Client: What is the target, and where is the site?

Consultant: It is an HPt domain-containing protein from Paracoccus, possibly just one domain of it. The site lies on helices and mixes charged, polar and leucine side chains.

Client: The target sequence is: MEKVAILEVDEEINVDGRRIGEIVAELGETAAQSLLVSALEHLAEAFRQTMRAAEAGDFAQAVSHLDRLSRLAWQVGLVSLAGVAIDVGRCAETGDMAGFAATLARLSRVVNRSLTEIWDHDLDAEE

The starting antibody Fv, numbered sequentially along each chain, is: VH: QVQLQESGPGLVAPSQSLSITCTVSGFSLDDYFMNWVRQPPGKGLEWLGMILSSGKAHYNSALKSRLSISKDNSKSQVFLKMNSLHTDDTARYYCARYDGDGLLYWGQGTTVTVSS VL: DIVLTQSPASLSASVGETVTITCRASGNILNNLAWYQQKQGKSPQLLVYYADRLEDGVPSRFSGSGSGTQYSLKINSLQPDDFGSYYCQHDLFYPYTFGGGTKLEIK

This is the structural model for those sequences.
Amino acid sequence: MEKVAILEVDEEINVDGRRIGEIVAELGETAAQSLLVSALEHLAEAFRQTMRAAEAGDFAQAVSHLDRLSRLAWQVGLVSLAGVAIDVGRCAETGDMAGFAATLARLSRVVNRSLTEIWDHDLDAEE
Amino acid sequence: QVQLQESGPGLVAPSQSLSITCTVSGFSLDDYFMNWVRQPPGKGLEWLGMILSSGKAHYNSALKSRLSISKDNSKSQVFLKMNSLHTDDTARYYCARYDGDGLLYWGQGTTVTVSS
Amino acid sequence: DIVLTQSPASLSASVGETVTITCRASGNILNNLAWYQQKQGKSPQLLVYYADRLEDGVPSRFSGSGSGTQYSLKINSLQPDDFGSYYCQHDLFYPYTFGGGTKLEIK
């Protein structure tokens, strides 16, 4: 089993190590690493695009970026992040603006923690 | 209005370098990934590379040693440089904006002919 | 690197026919596949993304399907405007390769 950071905070962060193992089994290690790098780069961008769309009041665009964010998160085993993104999108689609604001704030915290824990660093990811 | 416009040299001699500029409007290069794609006459599309909003770039594996992609956010411009040109590099060169799930906006492309 | 093998390379069909173009990936691309249409002399246009999602403004007679390594673009009831070249591309991990293309010509 590959060593995946398990982030167990109140808000959140749950990485499905079995999902990573499935990706390695299907794609091989080199391709799986390339996938993870690409997915994290695209997750960060989708999150920024979500925030900008929400700030501009363009909720249709925010929902579109949230859908992409959730698919990418799911693909790399960031299950909690995917779930929060789905909740934010649902709030926007149903017109629950108080829920949208609350879940968007939660998404921001979960994204920042996920990217910090997984991306950062060269800390010996047990090379 | 999202717009992309490529400009390049037209005719270039073999062994020289190619520089193409993509000028964009209607969006910020801080928010989107930009791609370069080429198409030789009568042939298919070939992905050359992508520059992320951060400025980091990824390249076609076969061409990586000859390619450089950069950008200038303040000028709304993305640059493609290719060294050591061959006649096989004759193609129409496109820039395109990656819209999260695909290349939604494309420039009209600029033709580069590599010939003596 | 993922290689996309498109077939057929060339296809002749009549207006009103239904055609299917296939794209096979050398490894699982997890539905991260897009389809593009390119009419003669024009830039490519996105038709389908994420294997089966239709881009806004694309006619519903176009549909994408597939998973894993096998993907298809189906065009029902061909119209004169549908003739041209079609390309698949994957876009999950680098490099983002294109298929070799399929030229769809009027019979």
């Amino acid at each position: 089993m590959e060593k995946v950071a398990i982030l167990e905070v109140d808000e959140e962060i749950n990485v499905d190590g079995r999902r990573i193992g499935e990706i390695v089994a299907e794609l091989g290690e080199t391709a799986a690493q390339s996938l993870l790098v690409s997915a994290l780069e695209h997750l960060a961008e989708a999150f920024r695009q979500t925030m900008r769309a929400a700030e501009a009041g363009d909720f249709a665009q925010a929902v579109s970026h949230l859908d992409r964010l959730s698919r990418l998160a799911w693909q790399v085993g960031l299950v909690s992040l995917a779930g929060v993104a789905i909740d934010v999108g649902r709030c926007a689609e149903t017109g629950d603006m108080a829920g949208f604001a609350a879940t968007l704030a939660r998404l921001s915290r979960v994204v920042n923690r996920s990217l910090t824990e997984i991306w950062d660093h060269d800390l010996d990811a047990e090379e | 209005q999202v717009q992309l416009q490529e400009s390049g040299p037209g005719l270039v001699a073999p062994s020289q370098s190619l520089s193409i500029t993509c000028t964009v409007s209607g969006f910020s290069l801080d928010d989107y990934f930009m791609n370069w794609v080429r198409q030789p006459p009568g042939k298919g599309l070939e992905w050359l590379g992508m520059i992320l909003s951060s400025g980091k770039a990824h390249y076609n594996s076969a061409l990586k040693s000859r390619l450089s992609i950069s950008k200038d956010n303040s000028k709304s411009q993305v640059f493609l440089k290719m060294n050591s040109l061959h006649t096989d590099d004759t193609a129409r060169y496109y820039c395109a904006r990656y819209d999260g799930d695909g290349l939604l906006y494309w420039g009209q492309g600029t033709t580069v002919t590599v010939s003596s | 690197d993922i290689v996309l093998t498109q077939s057929p390379a060339s296809l002749s069909a009549s207006v009103g026919e239904t055609v299917t173009i296939t794209c096979r990936a050398s490894g699982n691309i997890l539905n991260n596949l897009a389809w593009y249409q390119q009419k003669q002399g024009k830039s490519p246009q996105l038709l389908v993304y994420y294997a089966d999602r239709l881009e806004d403004g694309v006619p519903s007679r176009f549909s994408g399907s597939g998973s894993g390594t096998q993907y298809s673009l189906k065009i029902n009831s061909l119209q004169p405007d549908d003739f041209g070249s079609y390309y698949c591309q994957h876009d999950l991990f680098y490099p983002y390769t294109f298929g070799g293309g399929t030229k769809l010509e009027i019979k």

Consultant: The structures and binding effects here are all computed, and none is measured.

Client: Light-chain N32 only grazes target Q75. Does N32Q help or harm binding?

Consultant: Neither, by prediction. Glutamine hydrogen-bonds to Q75, but light-chain Y50 loses its bond there and light-chain L92 its backbone bond to target S38, perhaps cancelling the gain.

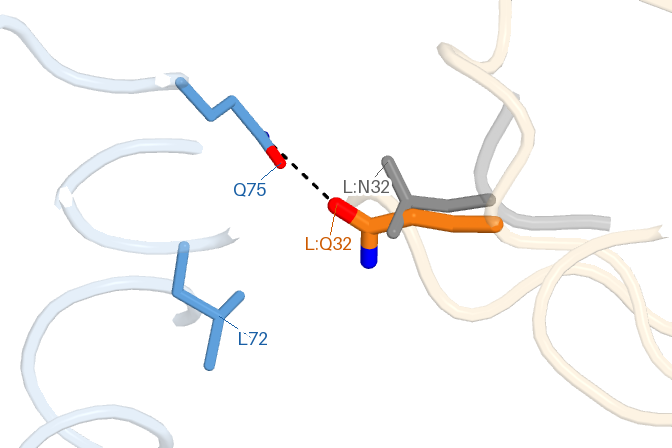
Light-chain N32Q near target L72 and Q75, with the old side chain gray, the new one orange and target residues blue. These views use one predicted model apiece and draw its polar contacts as dashes; the text counts only contacts that most of the models share.

Client: Heavy-chain D30 bonds through its backbone to target R48, and heavy-chain L52 packs against target E41. What happens with D30E/L52F?

Consultant: Predicted binding goes down. The complex cannot be placed reliably, so contacts offer no explanation, and neither change can be singled out.

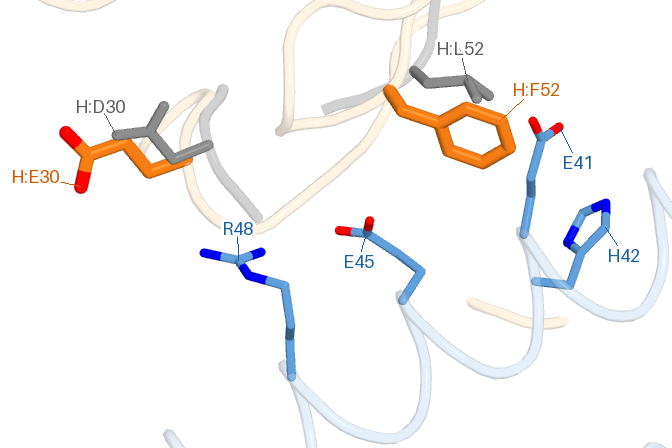
Heavy-chain D30E/L52F near target E41, H42, E45 and R48.

Client: Back at light-chain N32, which brushes target Q75, is N32V likely to reinforce the interaction?

Consultant: No, it is predicted to stay as is. Valine makes no lasting contact, while light-chain Y94 gains a backbone bond to target S34. Position 32 seems to contribute little here.

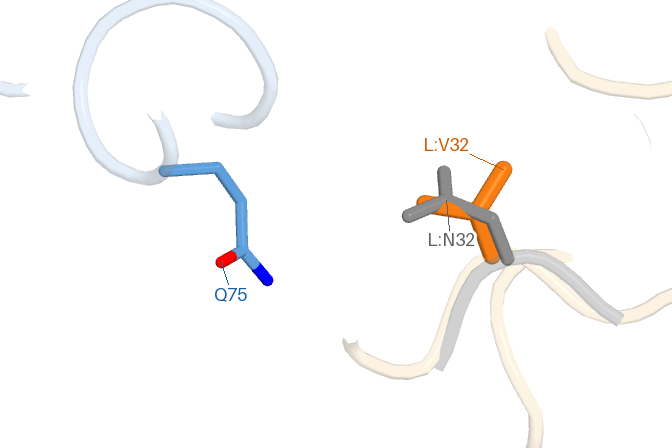
Light-chain N32V near target Q75.

Client: Heavy-chain Y32 skims target E45 and Q49, and heavy-chain H58 hydrogen-bonds to target E41. Is Y32R/H58Y an improvement?

Consultant: No, a large predicted regression. No dependable pose emerges, leaving the cause unresolved.

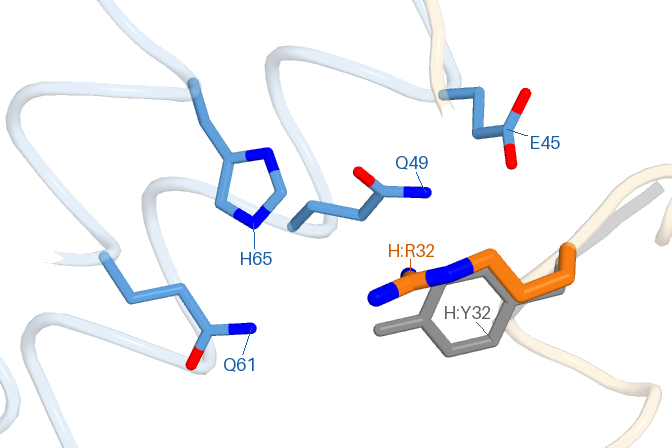
Heavy-chain Y32R near target E45 and Q49.

Client: Heavy-chain F33 rests on target H42 and E45, and heavy-chain L52 on target E41. What's the verdict on F33W/L52R?

Consultant: Unfavourable, with much weaker predicted binding. Arginine might seem to suit the nearby glutamates, but the pose is too uncertain to show what it does.

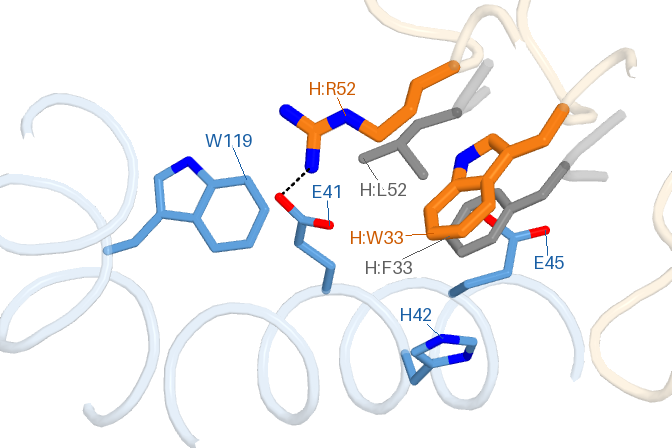
Heavy-chain F33W/L52R near target E41, H42 and E45.

Client: If heavy-chain F33W alone replaced that ring on target H42 and E45, would binding suffer?

Consultant: No, predicted binding improves, making this the running best. Tryptophan also covers target E41, and light-chain N32 gains a hydrogen bond to target Q75. The broader ring probably fills the surface better, which implicates L52R in the previous loss, at least beside tryptophan.

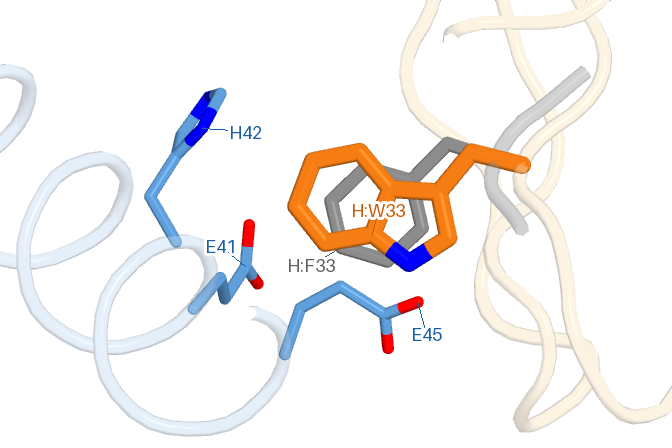
Heavy-chain F33W near target E41, H42 and E45.

Client: Light-chain L30 has a backbone bond to target Q75, while light-chain Y94 packs against target S38 and hydrogen-bonds to E41. Does L30T/Y94R help or harm?

Consultant: It harms predicted binding greatly. Threonine bonds to and rests on Q75, and arginine keeps the S38 contact and forms a salt bridge with E41. Light-chain F93 does leave target L27, but these contacts hardly explain so large a drop.

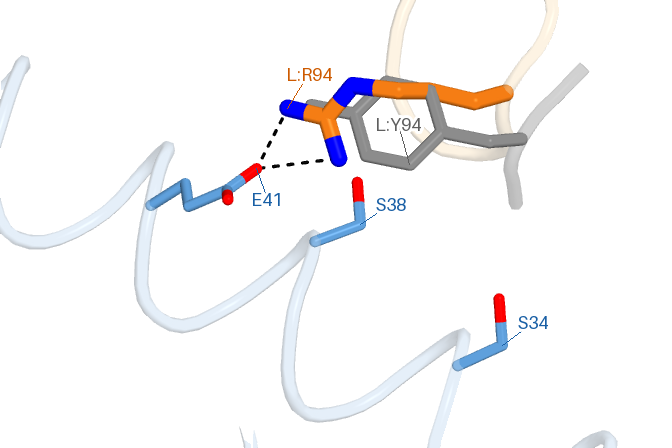
Light-chain Y94R near target S34, S38 and E41.

Client: Heavy-chain K56 and D101 form salt bridges with target E41 and R71, respectively. What happens with K56I/D101E?

Consultant: Binding likely goes down in the model. Isoleucine finds no stable partner, and glutamate hydrogen-bonds to target S64 instead. Heavy-chain Y98 gains a bond to target R68, apparently too little to offset the lost charge pairs.

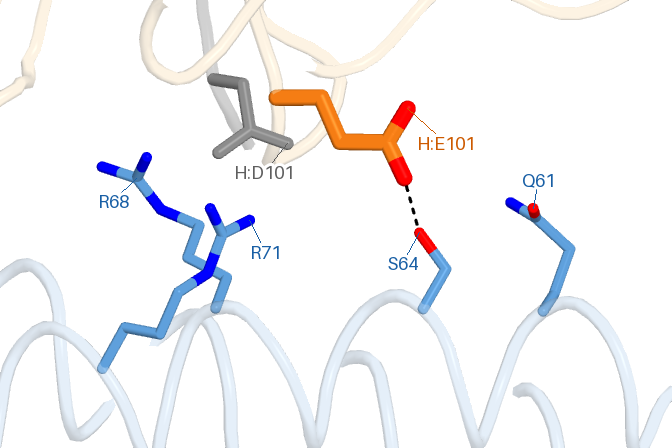
Heavy-chain D101E near target S64, R68 and R71.

Client: Heavy-chain W33 covers target E41, H42 and E45. Light-chain R53 pairs with target D67 and lies against the like-charged R71. Would heavy-chain W33F with light-chain R53M reinforce the interaction?

Consultant: No, it is predicted to be undermined. Phenylalanine gives up E41, and methionine holds no contact. Undoing the tryptophan could explain the loss by itself, so the value of R53 remains unclear.

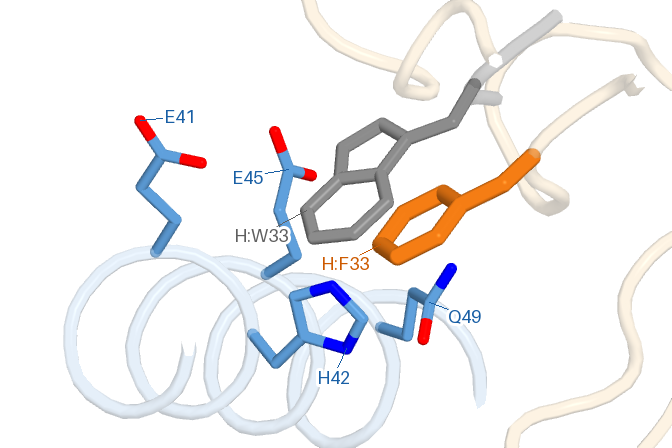
Heavy-chain W33F near target E41, H42 and E45.

Client: Light-chain F93 sits on target L27 and L35. Is F93D an improvement?

Consultant: No, a predicted regression. Aspartate bonds to target S34 and touches L35 but leaves L27. Light-chain L30 and Y50 lose their bonds to target Q75, and heavy-chain G100 its bond to target R68. A charge probably suits this greasy patch poorly.

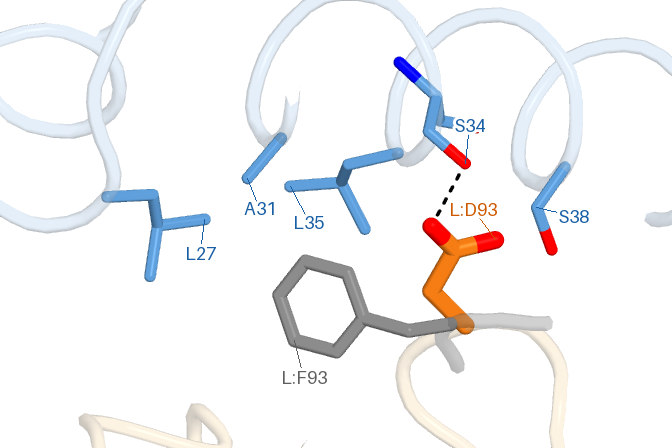
Light-chain F93D near target L27, S34 and L35.

Client: Light-chain Y94 contacts target S38 and E41, and light-chain Y96 hydrogen-bonds to target H42. What's the verdict on Y94R/Y96S?

Consultant: Favourable: predicted binding improves, and both changes join W33 in the running best. Arginine forms a salt bridge with E41 and hydrogen-bonds to S38 and H42. Serine stays off the target, and light-chain L92 gains contact with target L72. Shrinking position 96 may give arginine room.

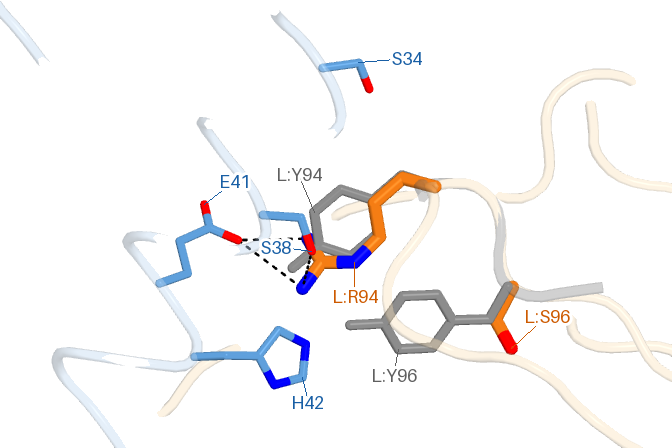
Light-chain Y94R/Y96S near target S38, E41 and H42.

Client: Heavy-chain D31 forms salt bridges with target R48 and R52 and a backbone bond to Q49. Light-chain N28 rests on target E26. With heavy-chain D31P and light-chain N28L, would binding suffer?

Consultant: Yes, it is predicted to suffer. Proline keeps only packing against R52, while leucine touches E26 and target L27. Losing the aspartate's polar contacts is a plausible cause, though not an isolated one.

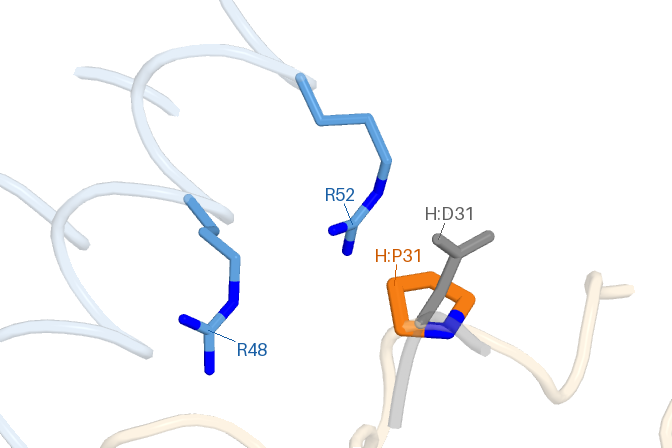
Heavy-chain D31P near target R48 and R52.

Client: Light-chain L92 packs against target L35, A39, H42 and L72, with a backbone bond to S38. Does L92I help or harm?

Consultant: Neither, really, in the prediction. Isoleucine keeps A39, L72 and the backbone bond. Light-chain L30 picks up L35, light-chain D91 bonds to H42, and light-chain D52 replaces heavy-chain D101 in pairing with target R71. The neighbours seem to compensate.

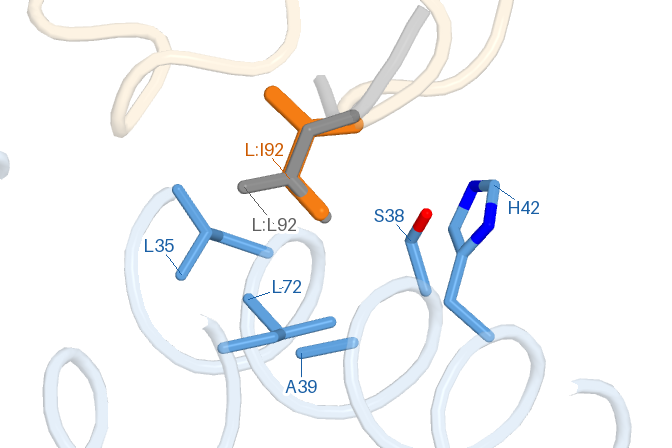
Light-chain L92I near target L35, S38, A39, H42 and L72.

Client: Light-chain S96 has no lasting target contact. What happens with S96Y?

Consultant: Predicted binding falls sharply, even though tyrosine hydrogen-bonds to target S38 and H42. It may compete with light-chain R94 for that space, which would also fit the drop with L30T/Y94R, where Y96 is present too.

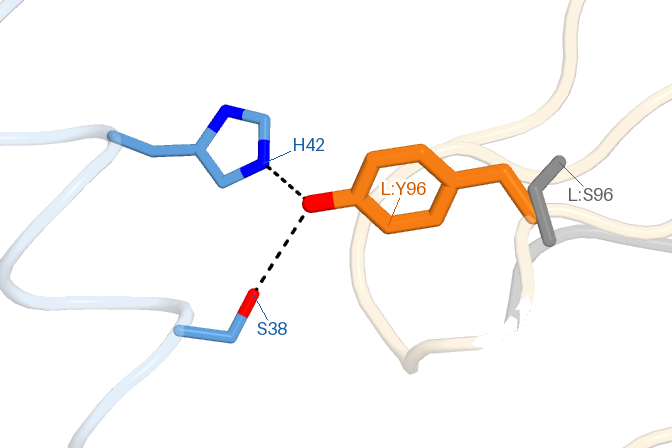
Light-chain S96Y near target S38 and H42.

Client: Heavy-chain S53 hydrogen-bonds to target R48, and light-chain F93 lies on target L27 and L35. Would heavy-chain S53D with light-chain F93I reinforce the interaction?

Consultant: Yes, reinforcement is predicted, and both enter the running best. Aspartate forms a salt bridge with R48, which heavy-chain D31 gives up, and isoleucine keeps both leucine contacts. Light-chain L30 and L92 gain packing, while heavy-chain W33 and G100 lose hydrogen bonds. Better charge pairing or a snugger hydrophobic fit could be responsible.

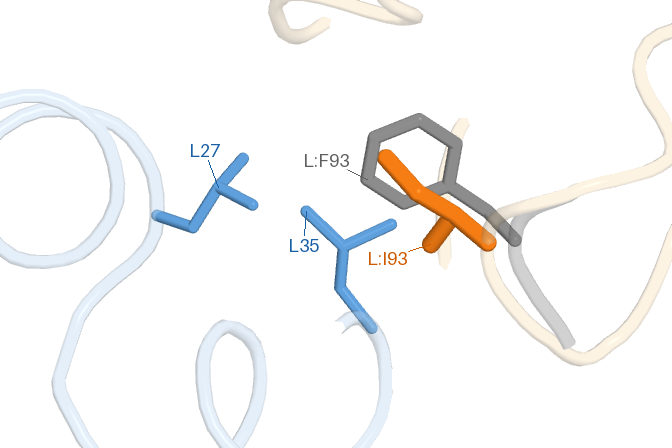
Light-chain F93I near target L27 and L35.

Client: Light-chain L92 contacts target L35, S38, A39, H42 and L72, while light-chain R94 rests on S38 and pairs with target E41. Is L92I/R94Y an improvement?

Consultant: No, predicted binding is neither better nor worse, so the running best stands. Isoleucine keeps H42, L72 and the backbone bond to S38. Tyrosine rests on S38 and bonds to E41 and, through its backbone, to target S34. With light-chain S96 present, arginine appears dispensable.

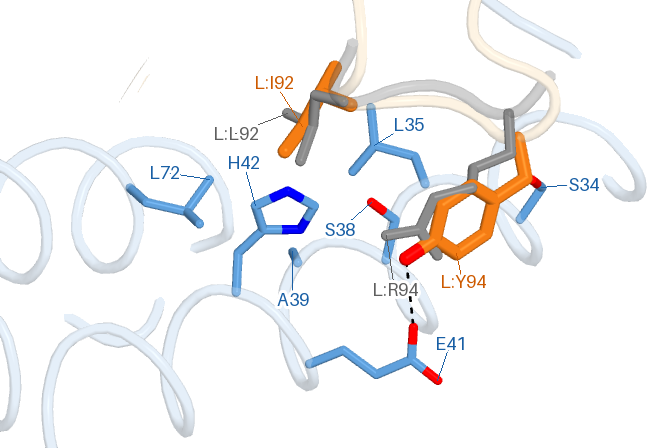
Light-chain L92I/R94Y near target S34, S38, E41, H42 and L72.

Client: Which design is best overall?

Consultant: The one with heavy-chain F33W/S53D and light-chain F93I/Y94R/Y96S. It is predicted to bind far better than the start, with a confidently modelled interface.

Its sequence is: VH: QVQLQESGPGLVAPSQSLSITCTVSGFSLDDYWMNWVRQPPGKGLEWLGMILDSGKAHYNSALKSRLSISKDNSKSQVFLKMNSLHTDDTARYYCARYDGDGLLYWGQGTTVTVSS VL: DIVLTQSPASLSASVGETVTITCRASGNILNNLAWYQQKQGKSPQLLVYYADRLEDGVPSRFSGSGSGTQYSLKINSLQPDDFGSYYCQHDLIRPSTFGGGTKLEIK

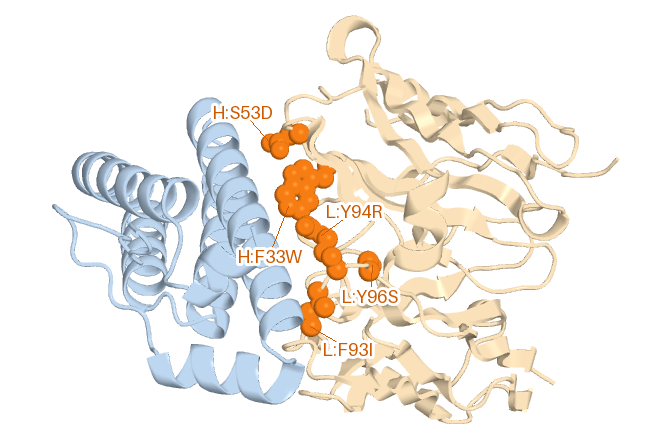
The final complex, with the target pale blue, the binder pale orange and the changed side chains as orange spheres.

Client: What does this target want from a binder?

Consultant: The predictions favour a broad aromatic ring at heavy-chain 33, covering target E41, H42 and E45. Around it, heavy-chain K56 and H58 engage E41, while aspartates at heavy-chain 31 and 53 meet target R52 and R48, though these residues' separate contributions are untested.

They also favour hydrophobic side chains at light-chain 92 and 93, against target L27, L35 and L72. Light-chain 94 can reach E41 with arginine or tyrosine, but arginine needs a small neighbour such as serine at 96. Light-chain 32 is tolerant in the starting design.

The predictions argue against aspartate at light-chain 93 and against combining light-chain R94 with Y96. Less certainly, since those changes come in pairs, they discourage a larger residue at heavy-chain 52 and removing the charges that face target E41 and R52.